User: The target is a STAS/SEC14 domain-containing protein from Halobacteria.

Target sequence: MTELIERTDEYTIELDEEQGVPIFTYNAFVSGEELRDIARTWADFIASEDADQYVVNTESISAHDDADKRWLAETWIPDLIDHGVRHGAGVYADSAIASMDMEEIEGQLNAIDPDFEYRIFGSDDDALEWLAAQ

Starting minibinder: SKEDLMKARADAAESLYDNQEKNVDKIVKVKDLKEADKKKGLELMATLSYRLHQFKKKPDDDEKLDDLLEIVAEIEEFVAENQ

Structure prediction before any mutation:
């Protein structure tokens, strides 16, 4: 069902075998260079799988640095779109701050390209269910 | 031991974070704040998260502890202003 691809102290990469969807999880709070290096590793995996969808579980990131939000919207997501990614799902922590942080990211990422859609969810299962309907 | 002391300092810093997160979360969740004040609360928590992360990398670094305590004080002022 879900295959473990890689686990480090900072992140986990899994693959949902049924849908062919990469699932990325932060295992600790990261920001700045650390976050971007991790995200680049995830983009490489997405490209290697020819995936058009992904899940990122950000439960360990209660609030993103503004510079990181800009980098995701201006660099990371556009690069994914160029590789054929059309849907992304985020999973947020159960708190008002985390929800607000991810709502801001949702708005920013959905403004990039009309052919790309990003949504946020309270669990990996809900994210995968949404992606399966796309 | 030195390792025990560093763990105790990291644990204490994490408790400070948890307390501030609870207080800010309560304010933004149940208060009818202006969007600017909600944004300020989010920015303060992002700074706290970053400084906690930097301190936990070197829990014996007093300069990083001072940075962490500085943002905690700013958050306490934010909470007091919005209660």
């Amino acid at each position: 069902m879900t295959e473990l691809i890689e686990r480090t102290d900072e992140y986990t990469i899994e693959l949902d075998e049924e849908q062919g969807v990469p699932i990325f999880t932060y295992n600790a709070f990261v920001s700045g260079e650390e976050l971007r290096d991790i995200a680049r590793t995830w983009a490489d995996f997405i490209a290697s799988e020819d995936a058009d969808q992904y899940v990122v579980n950000t439960e360990s990131i209660s609030a993103h640095d503004d510079a990181d939000k800009r980098w995701l919207a201006e660099t990371w997501i556009p690069d994914l779109i160029d590789h054929g990614v059309r849907h992304g799902a985020g999973v947020y922590a159960d708190s008002a701050i985390a929800s607000m942080d991810m709502e801001e990211i949702e708005g920013q990422l959905n403004a990039i390209d009309p052919d790309f859609e990003y949504r946020i969810f309270g669990s990996d299962d809900d994210a995968l269910e949404w992606l399966a309907a796309q | 031991s030195k390792e025990d002391l560093m763990k105790a300092r990291a644990d204490a810093a994490e408790s400070l974070y948890d307390n501030q997160e609870k207080n800010v979360d309560k304010i933004v969740k149940v208060k009818d704040l202006k969007e600017a004040d909600k944004k300020k609360g989010l920015e303060l928590m992002a700074t706290l998260s970053y400084r906690l992360h930097q301190f936990k990398k070197k829990p014996d670094d007093d300069e990083k502890l001072d940075d962490l305590l500085e943002i905690v004080a700013e958050i306490e002022e934010f909470v007091a202003e919005n209660q």

Expert: None of these binders has been made or tested, so all structures and binding effects are predictions.

User: What do L42A and S49N do to the binder?

Expert: Both sit in helix 2, with unknown contacts because the starting design has no reliable placement on the target. The mutant is predicted to bind more weakly. It cannot be placed either, so contacts offer no explanation.

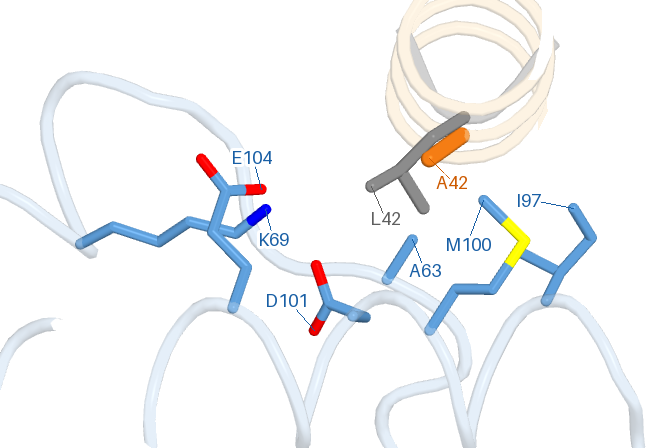
L42A near target M100 and D101, with the old side chain gray, the new one orange and target residues blue. These views use one predicted model apiece and draw its polar contacts as dashes; only those that persist from model to model count as bonds in the text.

User: What about D25L?

Expert: This replaces a helix 1 aspartate, whose partners are likewise uncertain, with a hydrophobic residue. Predicted binding is weaker, and the binder's position remains unresolved.

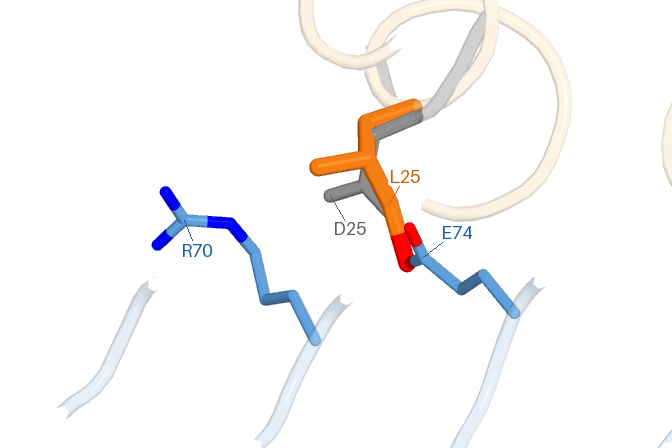
D25L near target R70 and E74, with the old binder laid onto the new pose.

User: And L42F with Y50K?

Expert: Neither helix 2 residue has contacts that can be assigned. This pair is also predicted to bind more weakly than the start, with no dependable structure to suggest why.

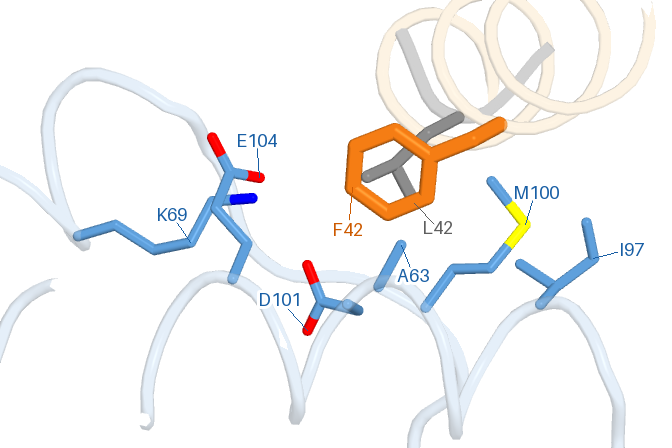
L42F beside target I97, M100 and D101.

User: What happens with G41I?

Expert: Binder G41, in helix 2, has no side chain to offer. The mutant is predicted to bind far more tightly and becomes the working design. It now docks in a defined way, with I41 against target M100. Isoleucine probably adds hydrophobic packing, and replacing a flexible glycine may also steady the helix.

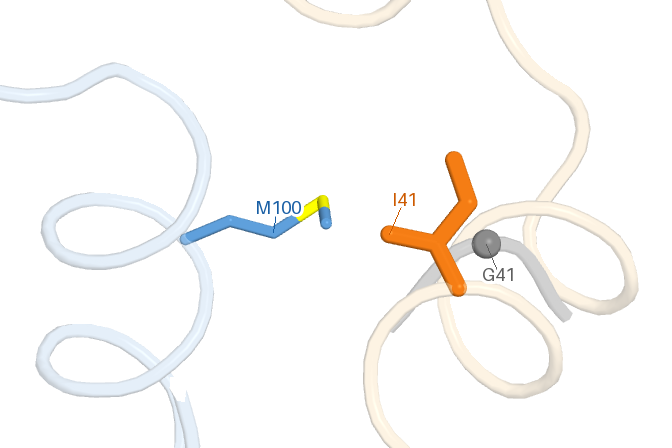
G41I beside target M100.

User: Suppose A46V and K57Q are added.

Expert: In helix 2, A46 rests on target A63, and K57 forms a salt bridge with target E34. The pair is predicted to bind more tightly, so both changes carry forward. V46 spans target A63, H64 and D65, while Q57 has no lasting partner. Hydrogen bonds from binder E21 to target S62 and binder H53 to target E34 also disappear. Broader packing on the loop may outweigh these losses, though neither change is tested alone.

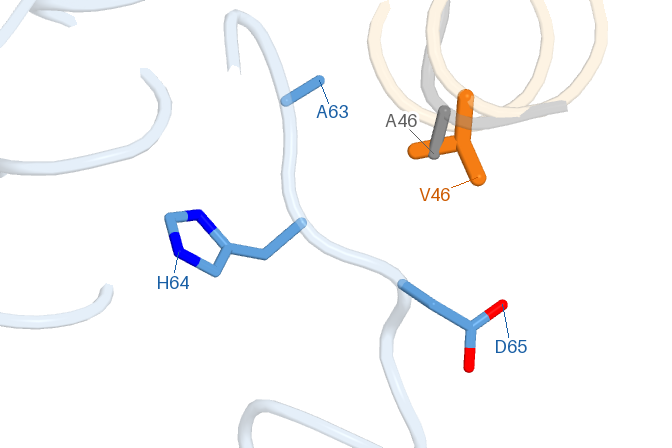
A46V beside target A63, H64 and D65.

User: How does H53F fare?

Expert: H53, in helix 2, only grazes target F29 and E34. The mutant is predicted to bind more weakly than the working design. Phenylalanine brushes the same two residues, so the contacts do not explain the drop.

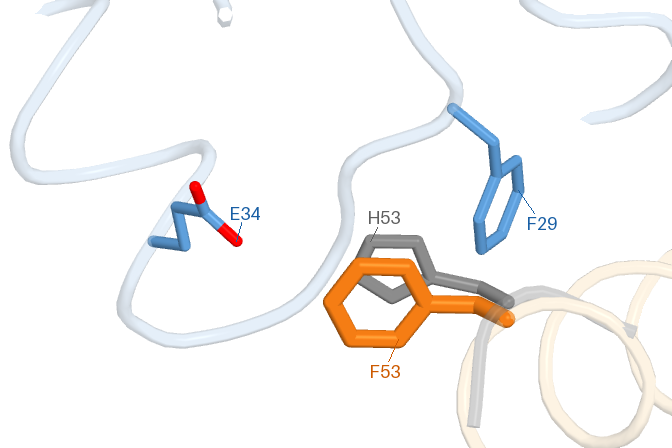
H53F near target F29 and E34.

User: What about Y17F with L42F?

Expert: Y17, in helix 1, hydrogen-bonds to target S62, and binder L42 lies against target M100 and D101. Predicted binding is much weaker. Lacking the hydroxyl, F17 merely skims S62, which bonds to binder E21 instead. F42 additionally reaches target I97, but binder I41 loses M100. The missing hydroxyl, crowding by the ring at 42, or both could be responsible.

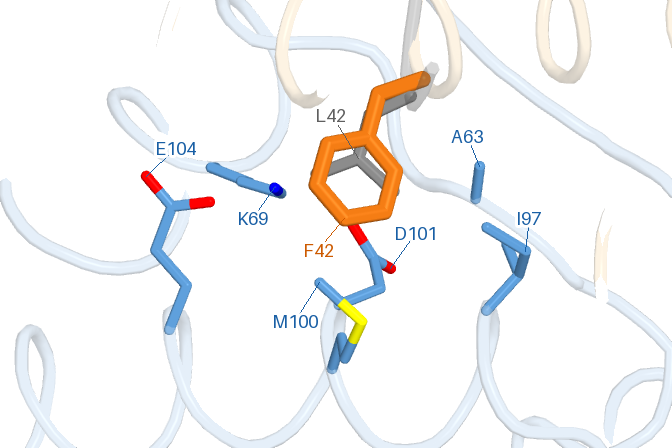
L42F among target I97, M100 and D101.

User: And V28Y with Y50V?

Expert: V28, in helix 1, meets target A96 and M100, while binder Y50 leans on target F29. This mutant is predicted to bind far more weakly. Y28 keeps the same partners, but V50 hardly reaches target F29 and S31. Although binder E21 and S49 gain hydrogen bonds, binder D25 loses its hold on target S95 and I97. The larger residue at 28 may push helix 1 away, and reduced packing at 50 may contribute.

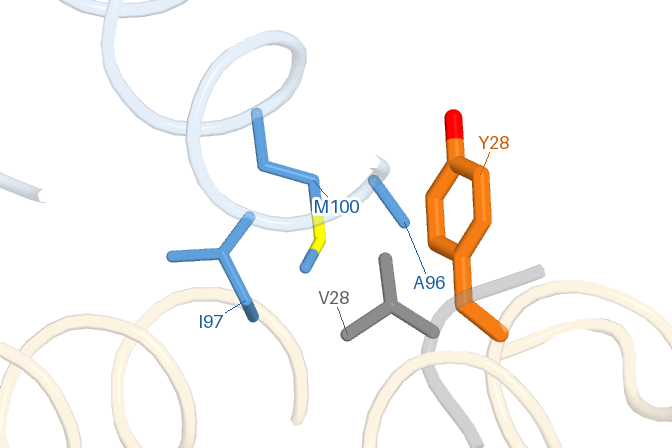
V28Y beside target A96, I97 and M100.

User: What do V24A and D25M do?

Expert: V24, in helix 1, touches target I97. Binder D25 nestles against target S95, A96 and I97, hydrogen-bonding to the backbone of the latter two. The mutant is predicted to bind much more weakly and no longer docks reliably. Methionine cannot replace those hydrogen bonds, a plausible cause, although alanine also offers less packing surface.

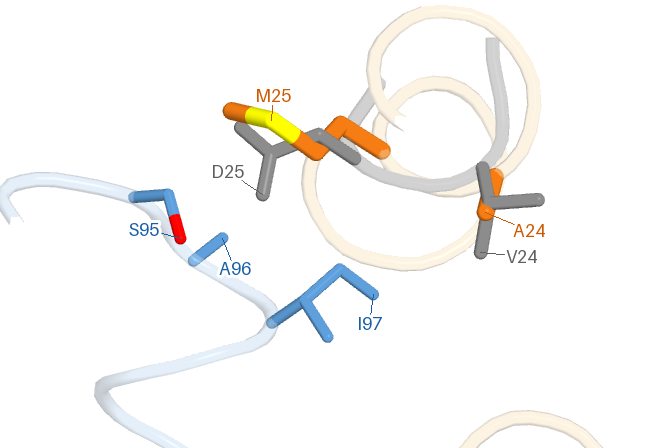
D25M and V24A near target S95, A96 and I97.

User: How about V24L with H53E?

Expert: Binder V24 sits against target I97, and binder H53 lightly brushes target F29 and E34. The mutant is predicted to bind more tightly and becomes the working design. L24 only grazes I97, while E53 settles on F29. Binder I41 shifts from target M100 to I97, and binder M45 gains target S62 and A63, though binder Y17 loses its hydrogen bond. Helix 2 may seat better, but neither change can be credited alone.

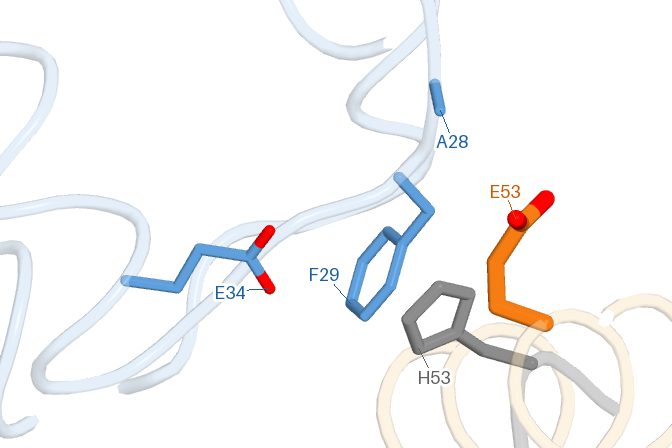
H53E near target A28, F29 and E34.

User: What follows from L24V and S49M?

Expert: Binder L24 skims target I97, and S49, in helix 2, touches target F29 and hydrogen-bonds to target S62. Much weaker binding is predicted. V24 regains its packing on I97, and M49 contacts target F29, S62 and A63 without the hydrogen bond. Binder M45 loses S62 and A63, suggesting that the longer residue at 49 displaces it.

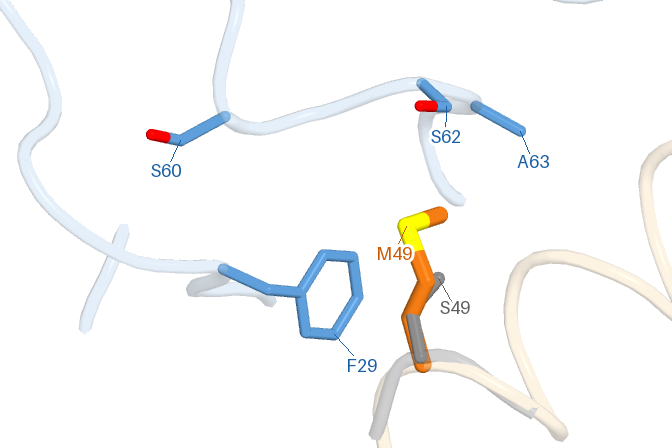
S49M beside target F29, S62 and A63.

User: And M45Q alone?

Expert: M45, in helix 2, spans target S62, A63 and I97. The mutant is predicted to bind far more weakly, and its placement becomes uncertain. Glutamine is similar in length but polar, so this spot probably needs a hydrophobic side chain between the target's loop and helix.

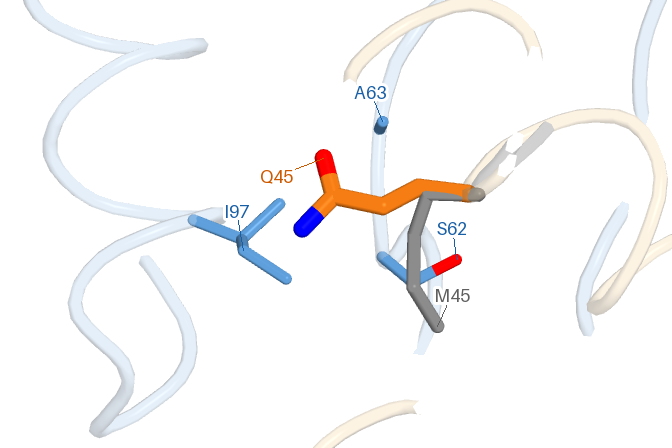
M45Q near target S62, A63 and I97, with the mutant laid onto the earlier design's pose.

User: What does V28W do?

Expert: Binder V28 fits against target A96 and M100. With tryptophan, the binder is predicted to bind much more weakly. W28 adds target I97, but binder D25 loses packing on target S95 and I97, and binder K38 loses M100. As with tyrosine, bulk here seems to disturb neighboring contacts.

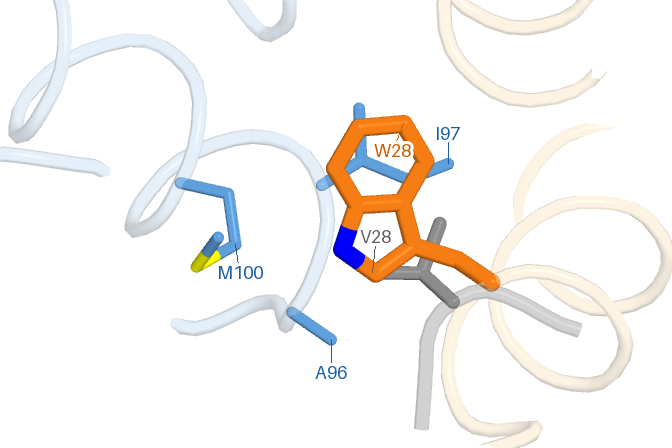
V28W beside target A96, I97 and M100.

User: And V28T?

Expert: Starting from the same valine contacts, predicted binding is essentially unchanged, and the working design keeps V28. T28 touches target A96, I97 and M100. Threonine has nearly valine's shape, which suggests that size matters more here than strict hydrophobicity.

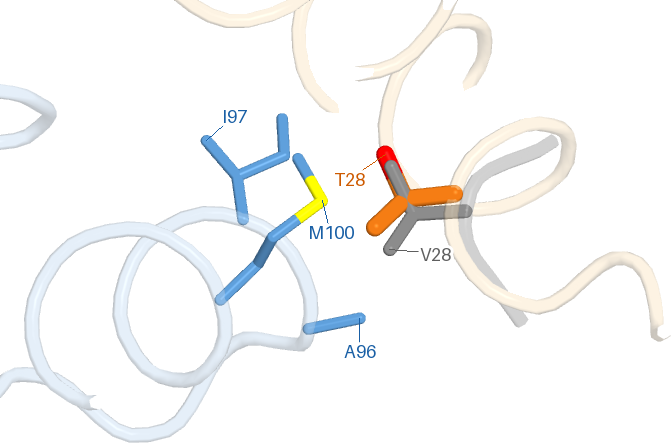
V28T beside target A96, I97 and M100.

User: What about L24F with S49E?

Expert: Binder L24 has marginal contact with target I97, while binder S49 meets target F29 and bonds to S62. The pair is predicted to bind far more weakly. Yet F24 rests on I97, and E49 hydrogen-bonds to the backbone of target S62 and A63. Binder D25 and I41 both lose packing on I97, so crowding by the ring, or the cost of burying a charge, may outweigh the gains.

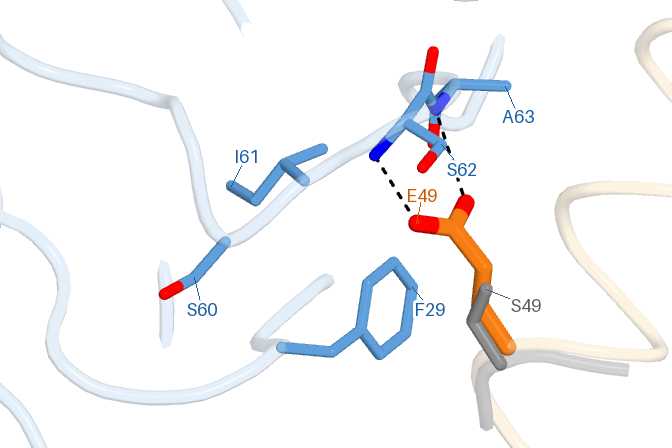
S49E beside target F29, S62 and A63.

User: How do D25F and K38W fare?

Expert: Binder D25 bonds to the backbone of target A96 and I97, and K38, in helix 2, lies along target M100. Predicted binding is far weaker, with no trustworthy docked structure. Losing aspartate's hydrogen bonds is again a likely factor, though tryptophan's effect cannot be separated.

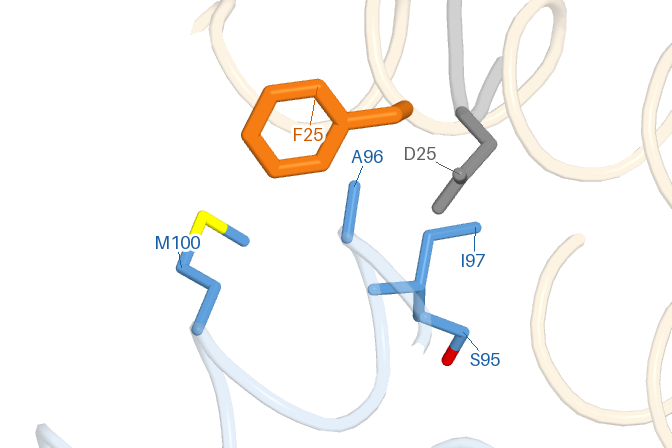
D25F near target S95, A96 and I97.

User: And L24M with L42I?

Expert: Binder L24 grazes target I97, and binder L42 contacts target M100 and D101. This mutant is predicted to bind more weakly. M24 remains peripheral and I42 adds target A63, but binder M45 loses target S62 and A63, and binder I41 loses I97. Isoleucine branches closer to the backbone, which may unsettle helix 2's fit, although M24 could contribute.

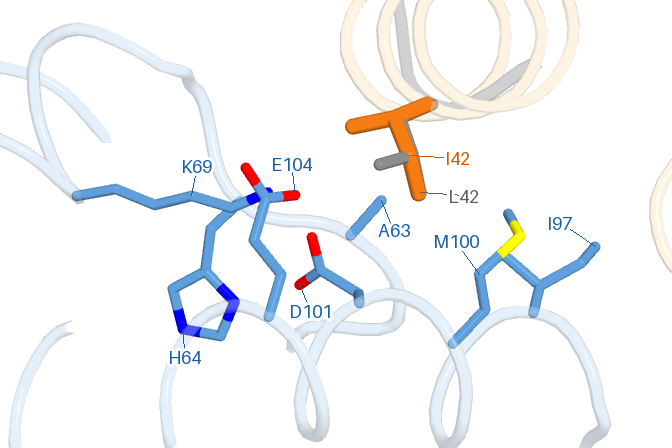
L42I among target A63, M100 and D101.

User: What happens with Y50Q?

Expert: In the working design, Y50 only brushes target F29 and S31. The mutant is predicted to bind about as tightly, so Y50 stays. Q50 lies against F29 and hydrogen-bonds to S31. That bond may simply replace one with water, giving little net benefit.

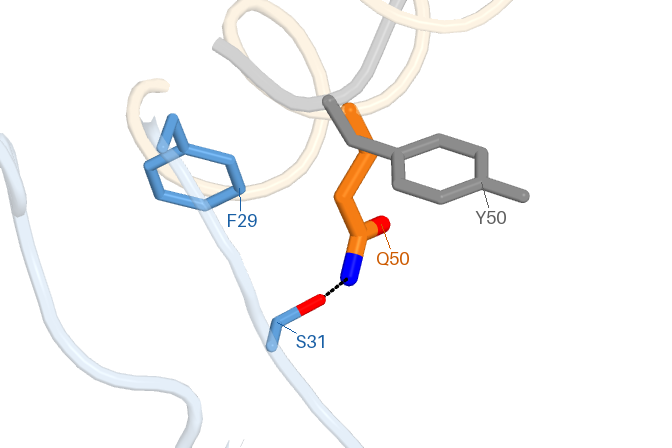
Y50Q beside target F29 and S31.

User: What about D25Y with L42K?

Expert: Binder D25 engages target S95, A96 and I97, while binder L42 covers target M100 and D101. The mutant is predicted to bind much more weakly. Y25 retains only A96, without backbone hydrogen bonds. K42 keeps M100 and forms a salt bridge with target E104, but comes close to target K69. Both lost bonds and charge repulsion may play a part.

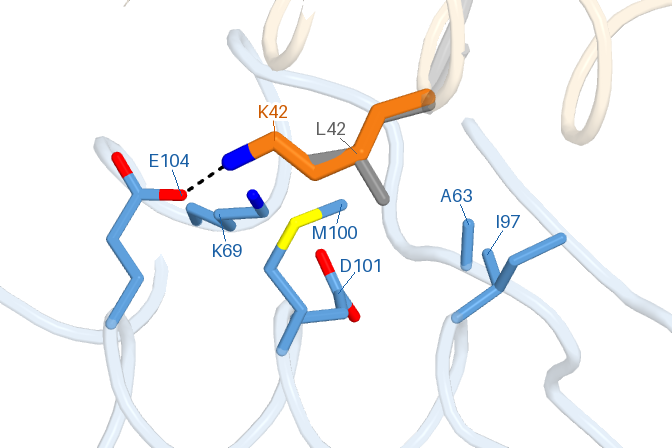
L42K among target K69, M100 and E104.

User: Which design is best overall, and what does this target want?

Expert: The best carries V24L, G41I, A46V, H53E and K57Q. It has a confidently modelled interface and is predicted to bind far more tightly than the start.

Its sequence is: SKEDLMKARADAAESLYDNQEKNLDKIVKVKDLKEADKKKILELMVTLSYRLEQFKQKPDDDEKLDDLLEIVAEIEEFVAENQ

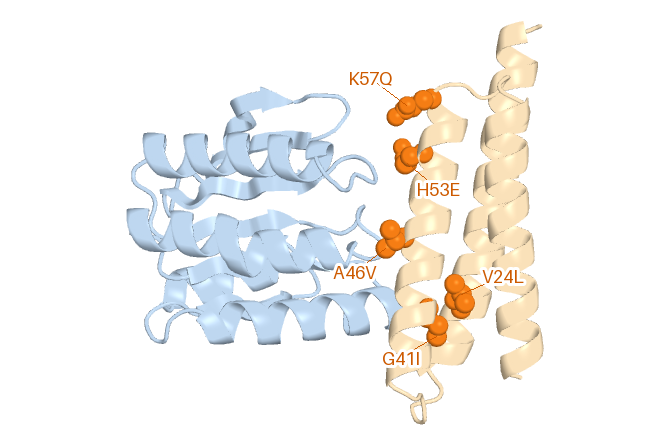
The final complex, with the target pale blue, the binder pale orange and side chains that differ from the start as orange spheres.

The predictions favor a hydrophobic face on binder helix 2: I41 and L42 against the target helix bearing I97 and M100, M45 reaching from I97 to the target loop at S62 and A63, and V46 along that loop. Single changes support isoleucine over glycine at 41 and methionine over glutamine at 45.

On helix 1, they favor D25 for hydrogen bonds to the backbone of target A96 and I97, and a compact residue such as valine or threonine at 28. Near target F29 and S62, a small polar residue appears to suit binder position 49, while 50 tolerates glutamine. Binder L24 with E53, and V46 with Q57, are supported only as pairs.

The predictions argue against aromatic residues at 28, phenylalanine at 53 and hydrophobic replacements for D25. Replacing L42 or S49 also looks unfavorable, though that evidence comes from paired changes. Above all, they favor side chains that fit without dislodging their neighbors' contacts.